The target was a bacterial DUF5615 domain-containing protein.

Target sequence: MNAVIDEDLHRSFGVILSELGFTIFDIRDHVLRGHQDDEIFQFAQTHKAVLFSGDLGFSNTLSFPLGTHCGIVILRFPNAMSTKMINNIVKKLLGKLKTNDYVGNLIIVSPGKLRIRRHKKNRKS

Starting minibinder sequence: MSKEEELKEFLELIYKFMLKEIKEEGIEEKNIKKWKKEYKNQLYKIFKGSVSDEVLLYFLNQIYN

All structures and all changes in binding described here were computed predictions, and none was checked by experiment.

## Candidate 1: F17S and E38D

With F17S in helix 1 and E38D in helix 2, the binder was predicted to bind worse than the starting design, which remained the template for further substitutions. Its Phe17 had rested against the target's Arg76, Phe77, Pro78 and Pro111, whereas serine reached only Pro78. The shorter Asp38 preserved the salt bridge to target Lys113, so the missing ring was the likelier cause.

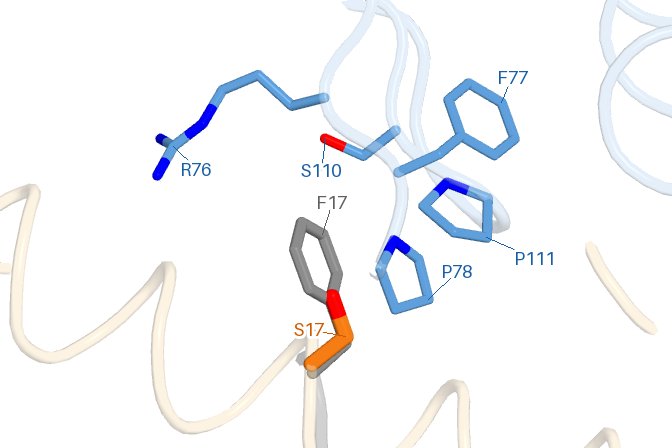
F17S, with the old side chain in gray, the new one in orange, and target residues including Arg76, Phe77, Pro78 and Pro111 in blue. Each close-up shows one of several predicted models, with close polar atoms joined by dashes; the text counts only contacts that most of the models share.

## Candidate 2: E21R and Q42M

The pair E21R and Q42M made the candidate far less likely to bind, by the model. In the template, Glu21 formed salt bridges with the target's Arg76 and Arg115 and a hydrogen bond with its Ser110, while Gln42 lay against target Gly112. The candidate could not be placed reliably. Repulsion between arginines was plausible, although the methionine may have contributed.

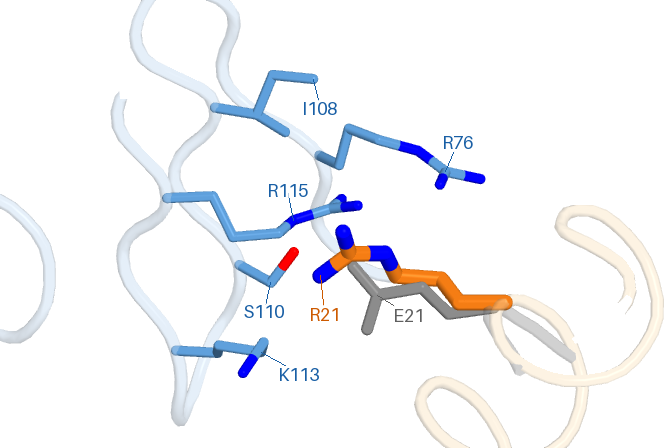
E21R, overlaid on the template's pose, near target Arg76, Ser110 and Arg115.

## Candidate 3: L13M and K45F

A candidate carrying L13M and K45F was predicted to bind better and became the template. Met13 met the same target residues as leucine had: Pro78, Ala80 and Met81. In binder helix 2, Lys45 had lacked a stable partner, but phenylalanine reached the target's helical Lys92, Leu93 and Lys96. Lysine's long hydrocarbon stem can support an aromatic ring, which may explain the gain, though neither substitution was tested alone. A main-chain hydrogen bond also appeared between binder Tyr39 and target Gly112.

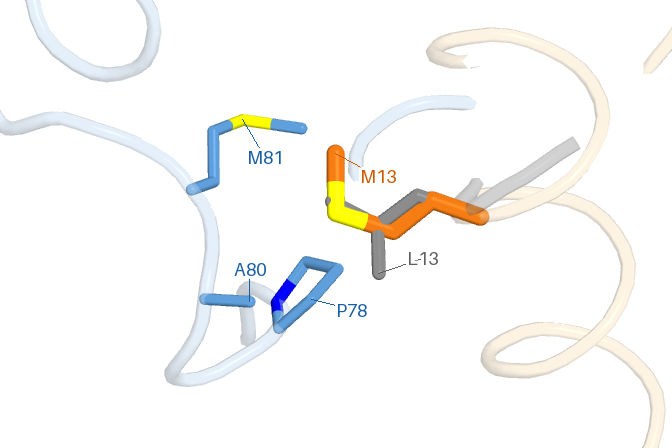
L13M beside target Pro78, Ala80 and Met81.

## Candidate 4: E21S and E25D

Shortening two helix 1 side chains through E21S and E25D left predicted binding about the same, and the template was retained. Both glutamates had paired with target Arg76 and Arg115. Afterward, Ser21 only grazed Arg76, and Asp25 bridged to that arginine alone. The full network of salt bridges was apparently dispensable.

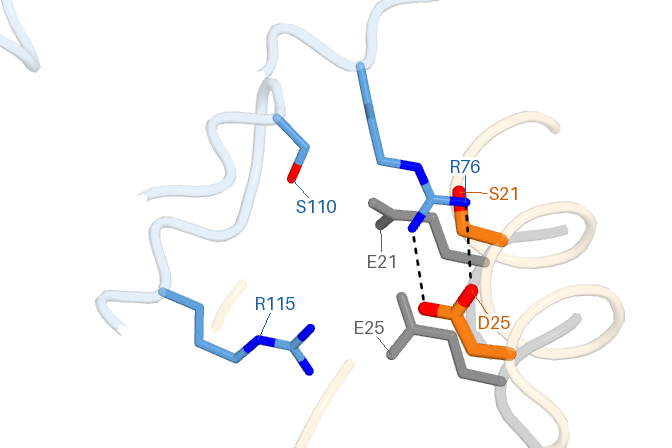
E21S and E25D with target Arg76, Ser110 and Arg115.

## Candidate 5: M13F and I46A

Combining M13F with I46A gave a candidate predicted to bind far worse, with no dependable bound arrangement. The template's Ile46 had contacted target Ile89 and Leu93, a hydrophobic surface that alanine would probably leave uncovered. A rigid ring at binder position 13 might also have fitted poorly against target Pro78, Ala80 and Met81.

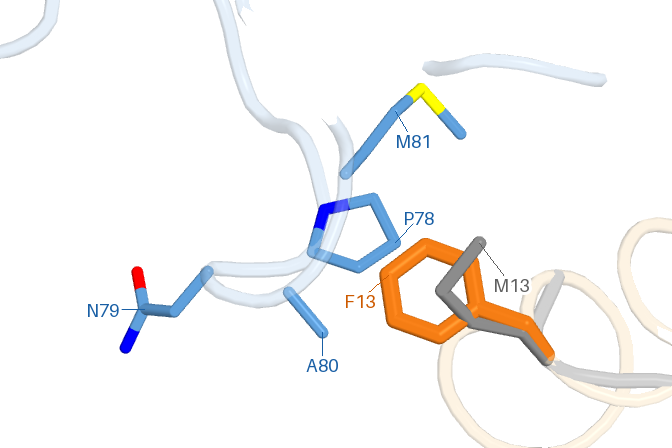
M13F, superimposed on the template's pose, beside target Pro78, Asn79, Ala80 and Met81.

## Candidate 6: F17M and E38Q

After F17M and E38Q, the binder was much less likely to bind, by the model. Met17 retained the ring's target partners, while Gln38 made a hydrogen bond to target Lys113 in place of a salt bridge. So similar a set of contacts did not readily explain so large a decline, though aromatic shape, negative charge or both may have mattered.

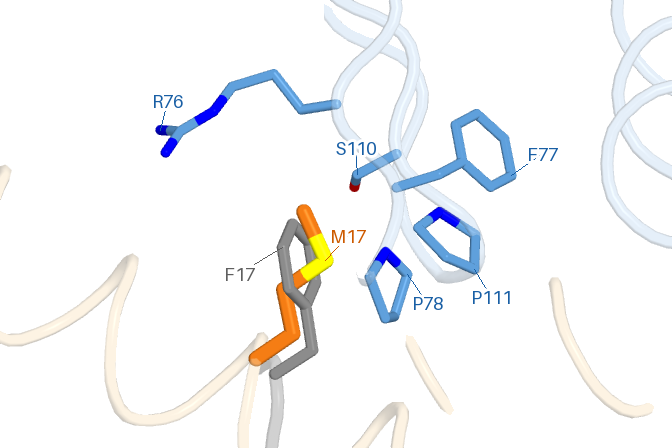
F17M among target Arg76, Phe77, Pro78 and Pro111.

## Candidate 7: K34E and Q42N

The helix 2 substitutions K34E and Q42N yielded better predicted binding, and both were carried forward. Position 34 had no lasting target contact in either form. Gln42 had hydrogen-bonded to the target backbone at Ser110, Pro111 and Leu114; the shorter asparagine bonded to the backbone of Gly112 instead and stayed against Leu93. Binder Ile46 also gained packing with target Lys92. A better-seated amide was one possible reason, but a longer-range effect of the charge reversal could not be excluded.

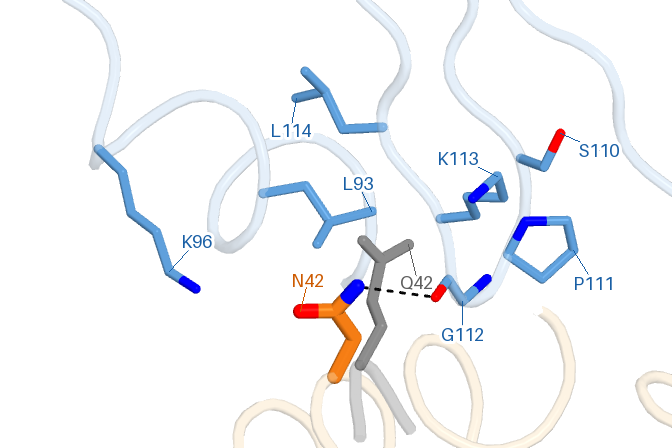
Q42N with target Leu93, Lys96 and the segment from Ser110 to Leu114.

## Candidate 8: N42Q and F45K

Restoring two starting residues through N42Q and F45K made binding far less likely, by the model. Lys45 lost the ring's contacts with target Lys92 and Lys96, and Gln42 touched only target Gly112, without the hydrogen bond. Binder Ile46 also lost its packing against target Lys92 and Leu93, suggesting that these helix 2 positions supported one another.

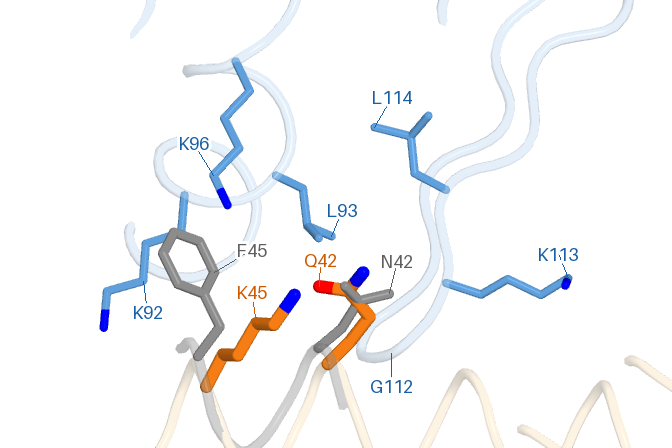
N42Q and F45K near target Lys92, Leu93, Lys96 and Gly112.

## Candidate 9: Y39R and L43V

The candidate with Y39R and L43V in helix 2 was predicted to bind much worse. Arg39 kept tyrosine's contacts with target Gly112 and Lys113 and added a hydrogen bond to the Pro111 backbone, but Val43 scarcely reached Gly112, where leucine had rested. Elsewhere, binder Glu21 lost its salt bridge to target Arg115, and binder Asn42 and Ile46 lost some packing. The new bond apparently could not offset a looser overall fit.

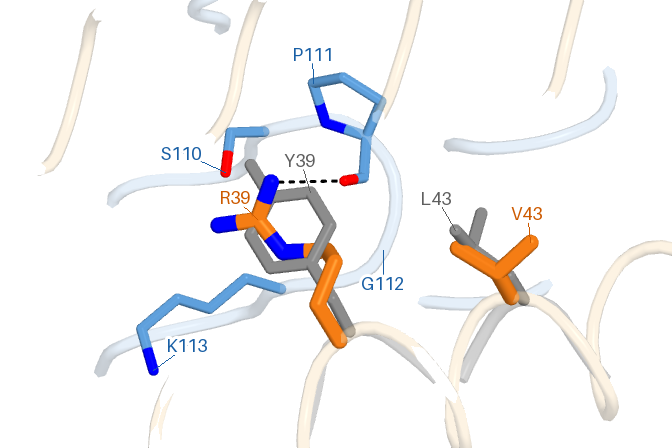
Y39R and L43V alongside target Pro111, Gly112 and Lys113.

## Candidate 10: I14Y and I46V

Replacing two isoleucines, I14Y and I46V, led to far worse predicted binding. Tyr14 kept target Met81 and Pro111 as partners and added Ile89, while the smaller Val46 no longer reached target Leu93. Binder Met13 lost target Ala80, and binder Glu21 its bridge to target Arg115. The tyrosine may have displaced helix 1, or the valine may have left a gap.

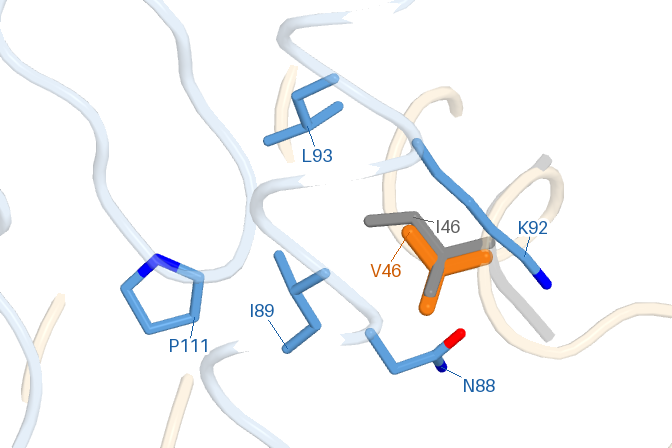
I46V facing target Ile89, Lys92 and Leu93.

## Candidate 11: K20M

With K20M alone, the candidate was about as likely to bind as the template, by the model, and was not adopted. Lys20 in helix 1 had made no persistent contact, and methionine merely brushed target Arg76, consistent with a position at the rim of the interface.

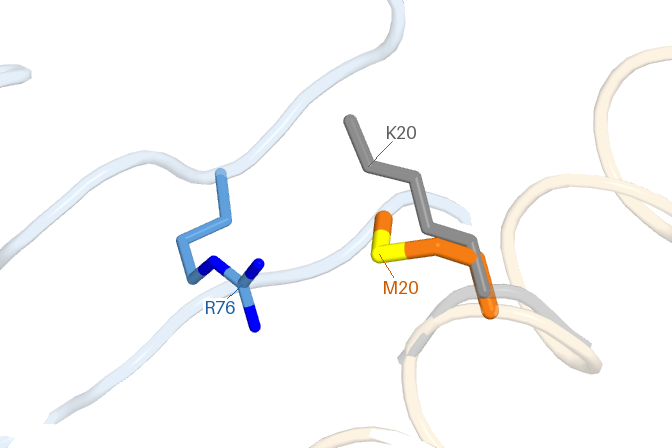
K20M near target Arg76.

## Candidate 12: F10L

The single substitution F10L in helix 1 produced a candidate predicted to bind better, which became the template. Leucine lay against target Met85 as phenylalanine had, and binder Phe47 gained a contact with target Ile89. The smaller hydrophobic side chain may have allowed that ring to settle closer to the target.

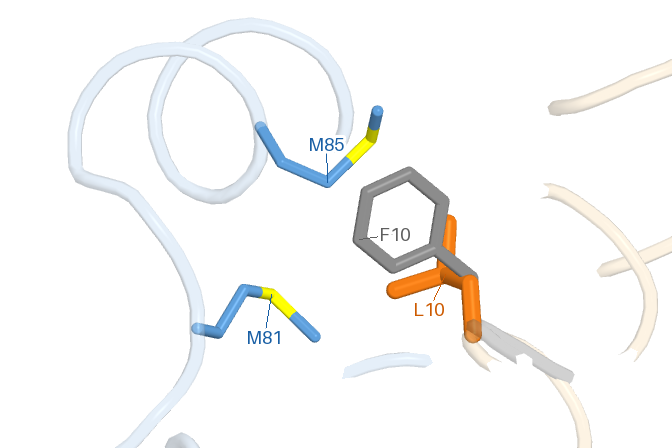
F10L beside target Met81 and Met85.

## Candidate 13: E24Q and E25R

Introducing E24Q and E25R left the binder far less likely to bind, by the model, and its placement uncertain. The template's Glu24 had paired with target Arg76, and its Glu25 with both Arg76 and Arg115. Removing both acids while adding a positive charge probably turned attraction into repulsion at this basic patch.

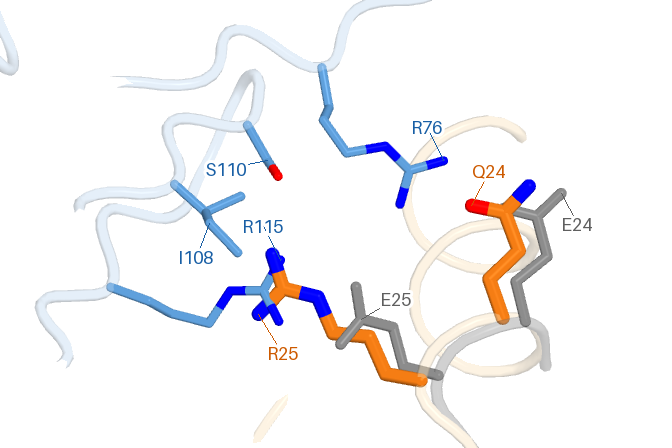
E24Q and E25R, overlaid on the template's pose, near target Arg76 and Arg115.

## Candidate 14: F17V and L43Y

A binder bearing F17V and L43Y was predicted to bind far worse, and no trustworthy complex emerged. Valine was probably too small to span the target surface from Arg76 to Pro111 that Phe17 had covered. Tyrosine, in turn, may have crowded target Gly112, where the lack of a side chain exposes the backbone.

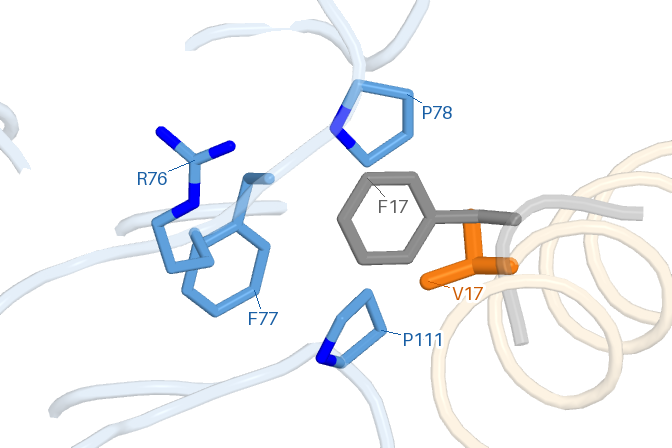
F17V among target Arg76, Phe77, Pro78 and Pro111.

## Candidate 15: E21D and F45G

Together, E21D and F45G made binding less likely, by the model. Asp21 kept the links to target Ser110 and Arg115 and added a salt bridge to Arg76, whereas Gly45 gave up the contacts with target Lys92 and Lys96. Loss of the ring, perhaps compounded by glycine's low helix propensity, was the more plausible cause.

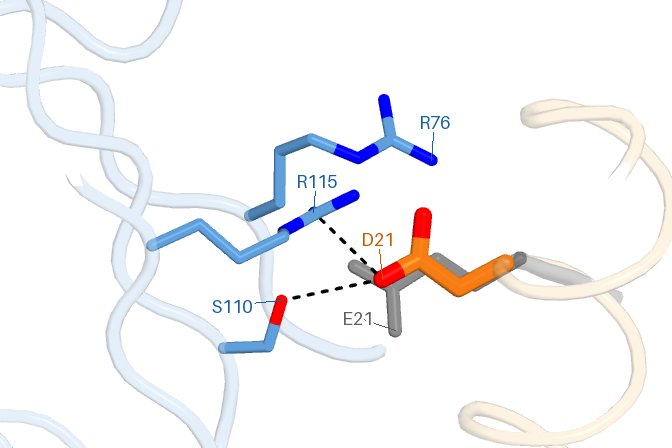
E21D with target Arg76, Ser110 and Arg115.

## Candidate 16: E24D and Q62E

With E24D and Q62E, predicted binding was essentially unchanged, and neither substitution was kept. Asp24 lost glutamate's salt bridge to target Arg76, and position 62 in binder helix 3 had no stable target partner before or after. That bridge therefore seemed to contribute little by itself.

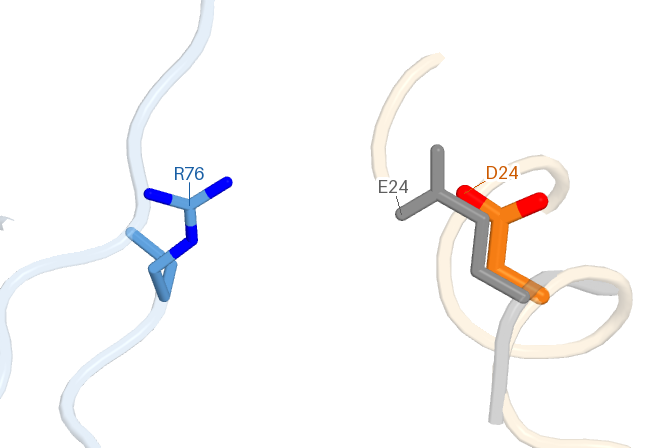
E24D near target Arg76.

## The resulting design and the target's preferences

The best design was candidate 12, which carried F10L, L13M, K34E, Q42N and K45F. It was predicted to bind far better than the starting design, through a confidently modelled interface.

Final sequence: MSKEEELKELLEMIYKFMLKEIKEEGIEEKNIKEWKKEYKNNLYFIFKGSVSDEVLLYFLNQIYN

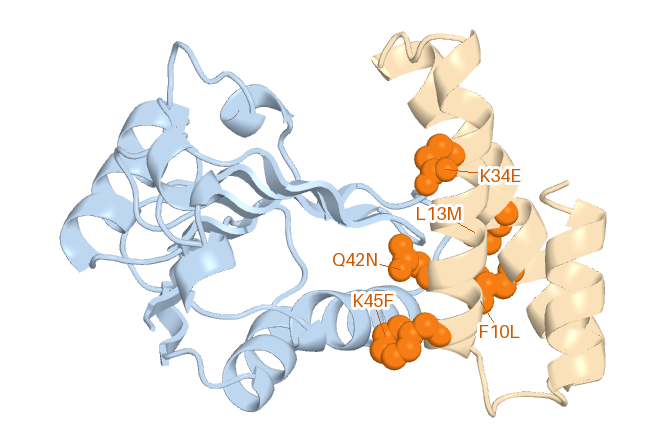
The final complex, with the target in pale blue, the binder in pale orange and side chains that differ from the start as orange spheres.

The predictions favored a closely fitted hydrophobic face built from two binder helices. In helix 1, this meant leucine at position 10 against target Met85, methionine and isoleucine at 13 and 14 around target Met81, and phenylalanine at 17 against target Pro78 and Pro111. In helix 2, Phe45, Ile46 and Phe47 covered the target's helical surface from Met85 to Lys96. The binder's Tyr39, Leu43 and short amide Asn42 surrounded target Gly112, with binder Trp35 and Glu38 beside target Lys113.

The predictions also favored acidic character across binder positions 21, 24 and 25, opposite target Arg76 and Arg115, although individual salt bridges could be spared. They disfavored candidates with arginine at 21, 25 or 39, without the ring at 17 or 45, with smaller side chains at 46, with valine or tyrosine at 43, or with aromatic bulk at 13 or 14. Each of these cautions came from paired substitutions, so the part played by any single residue remained an inference.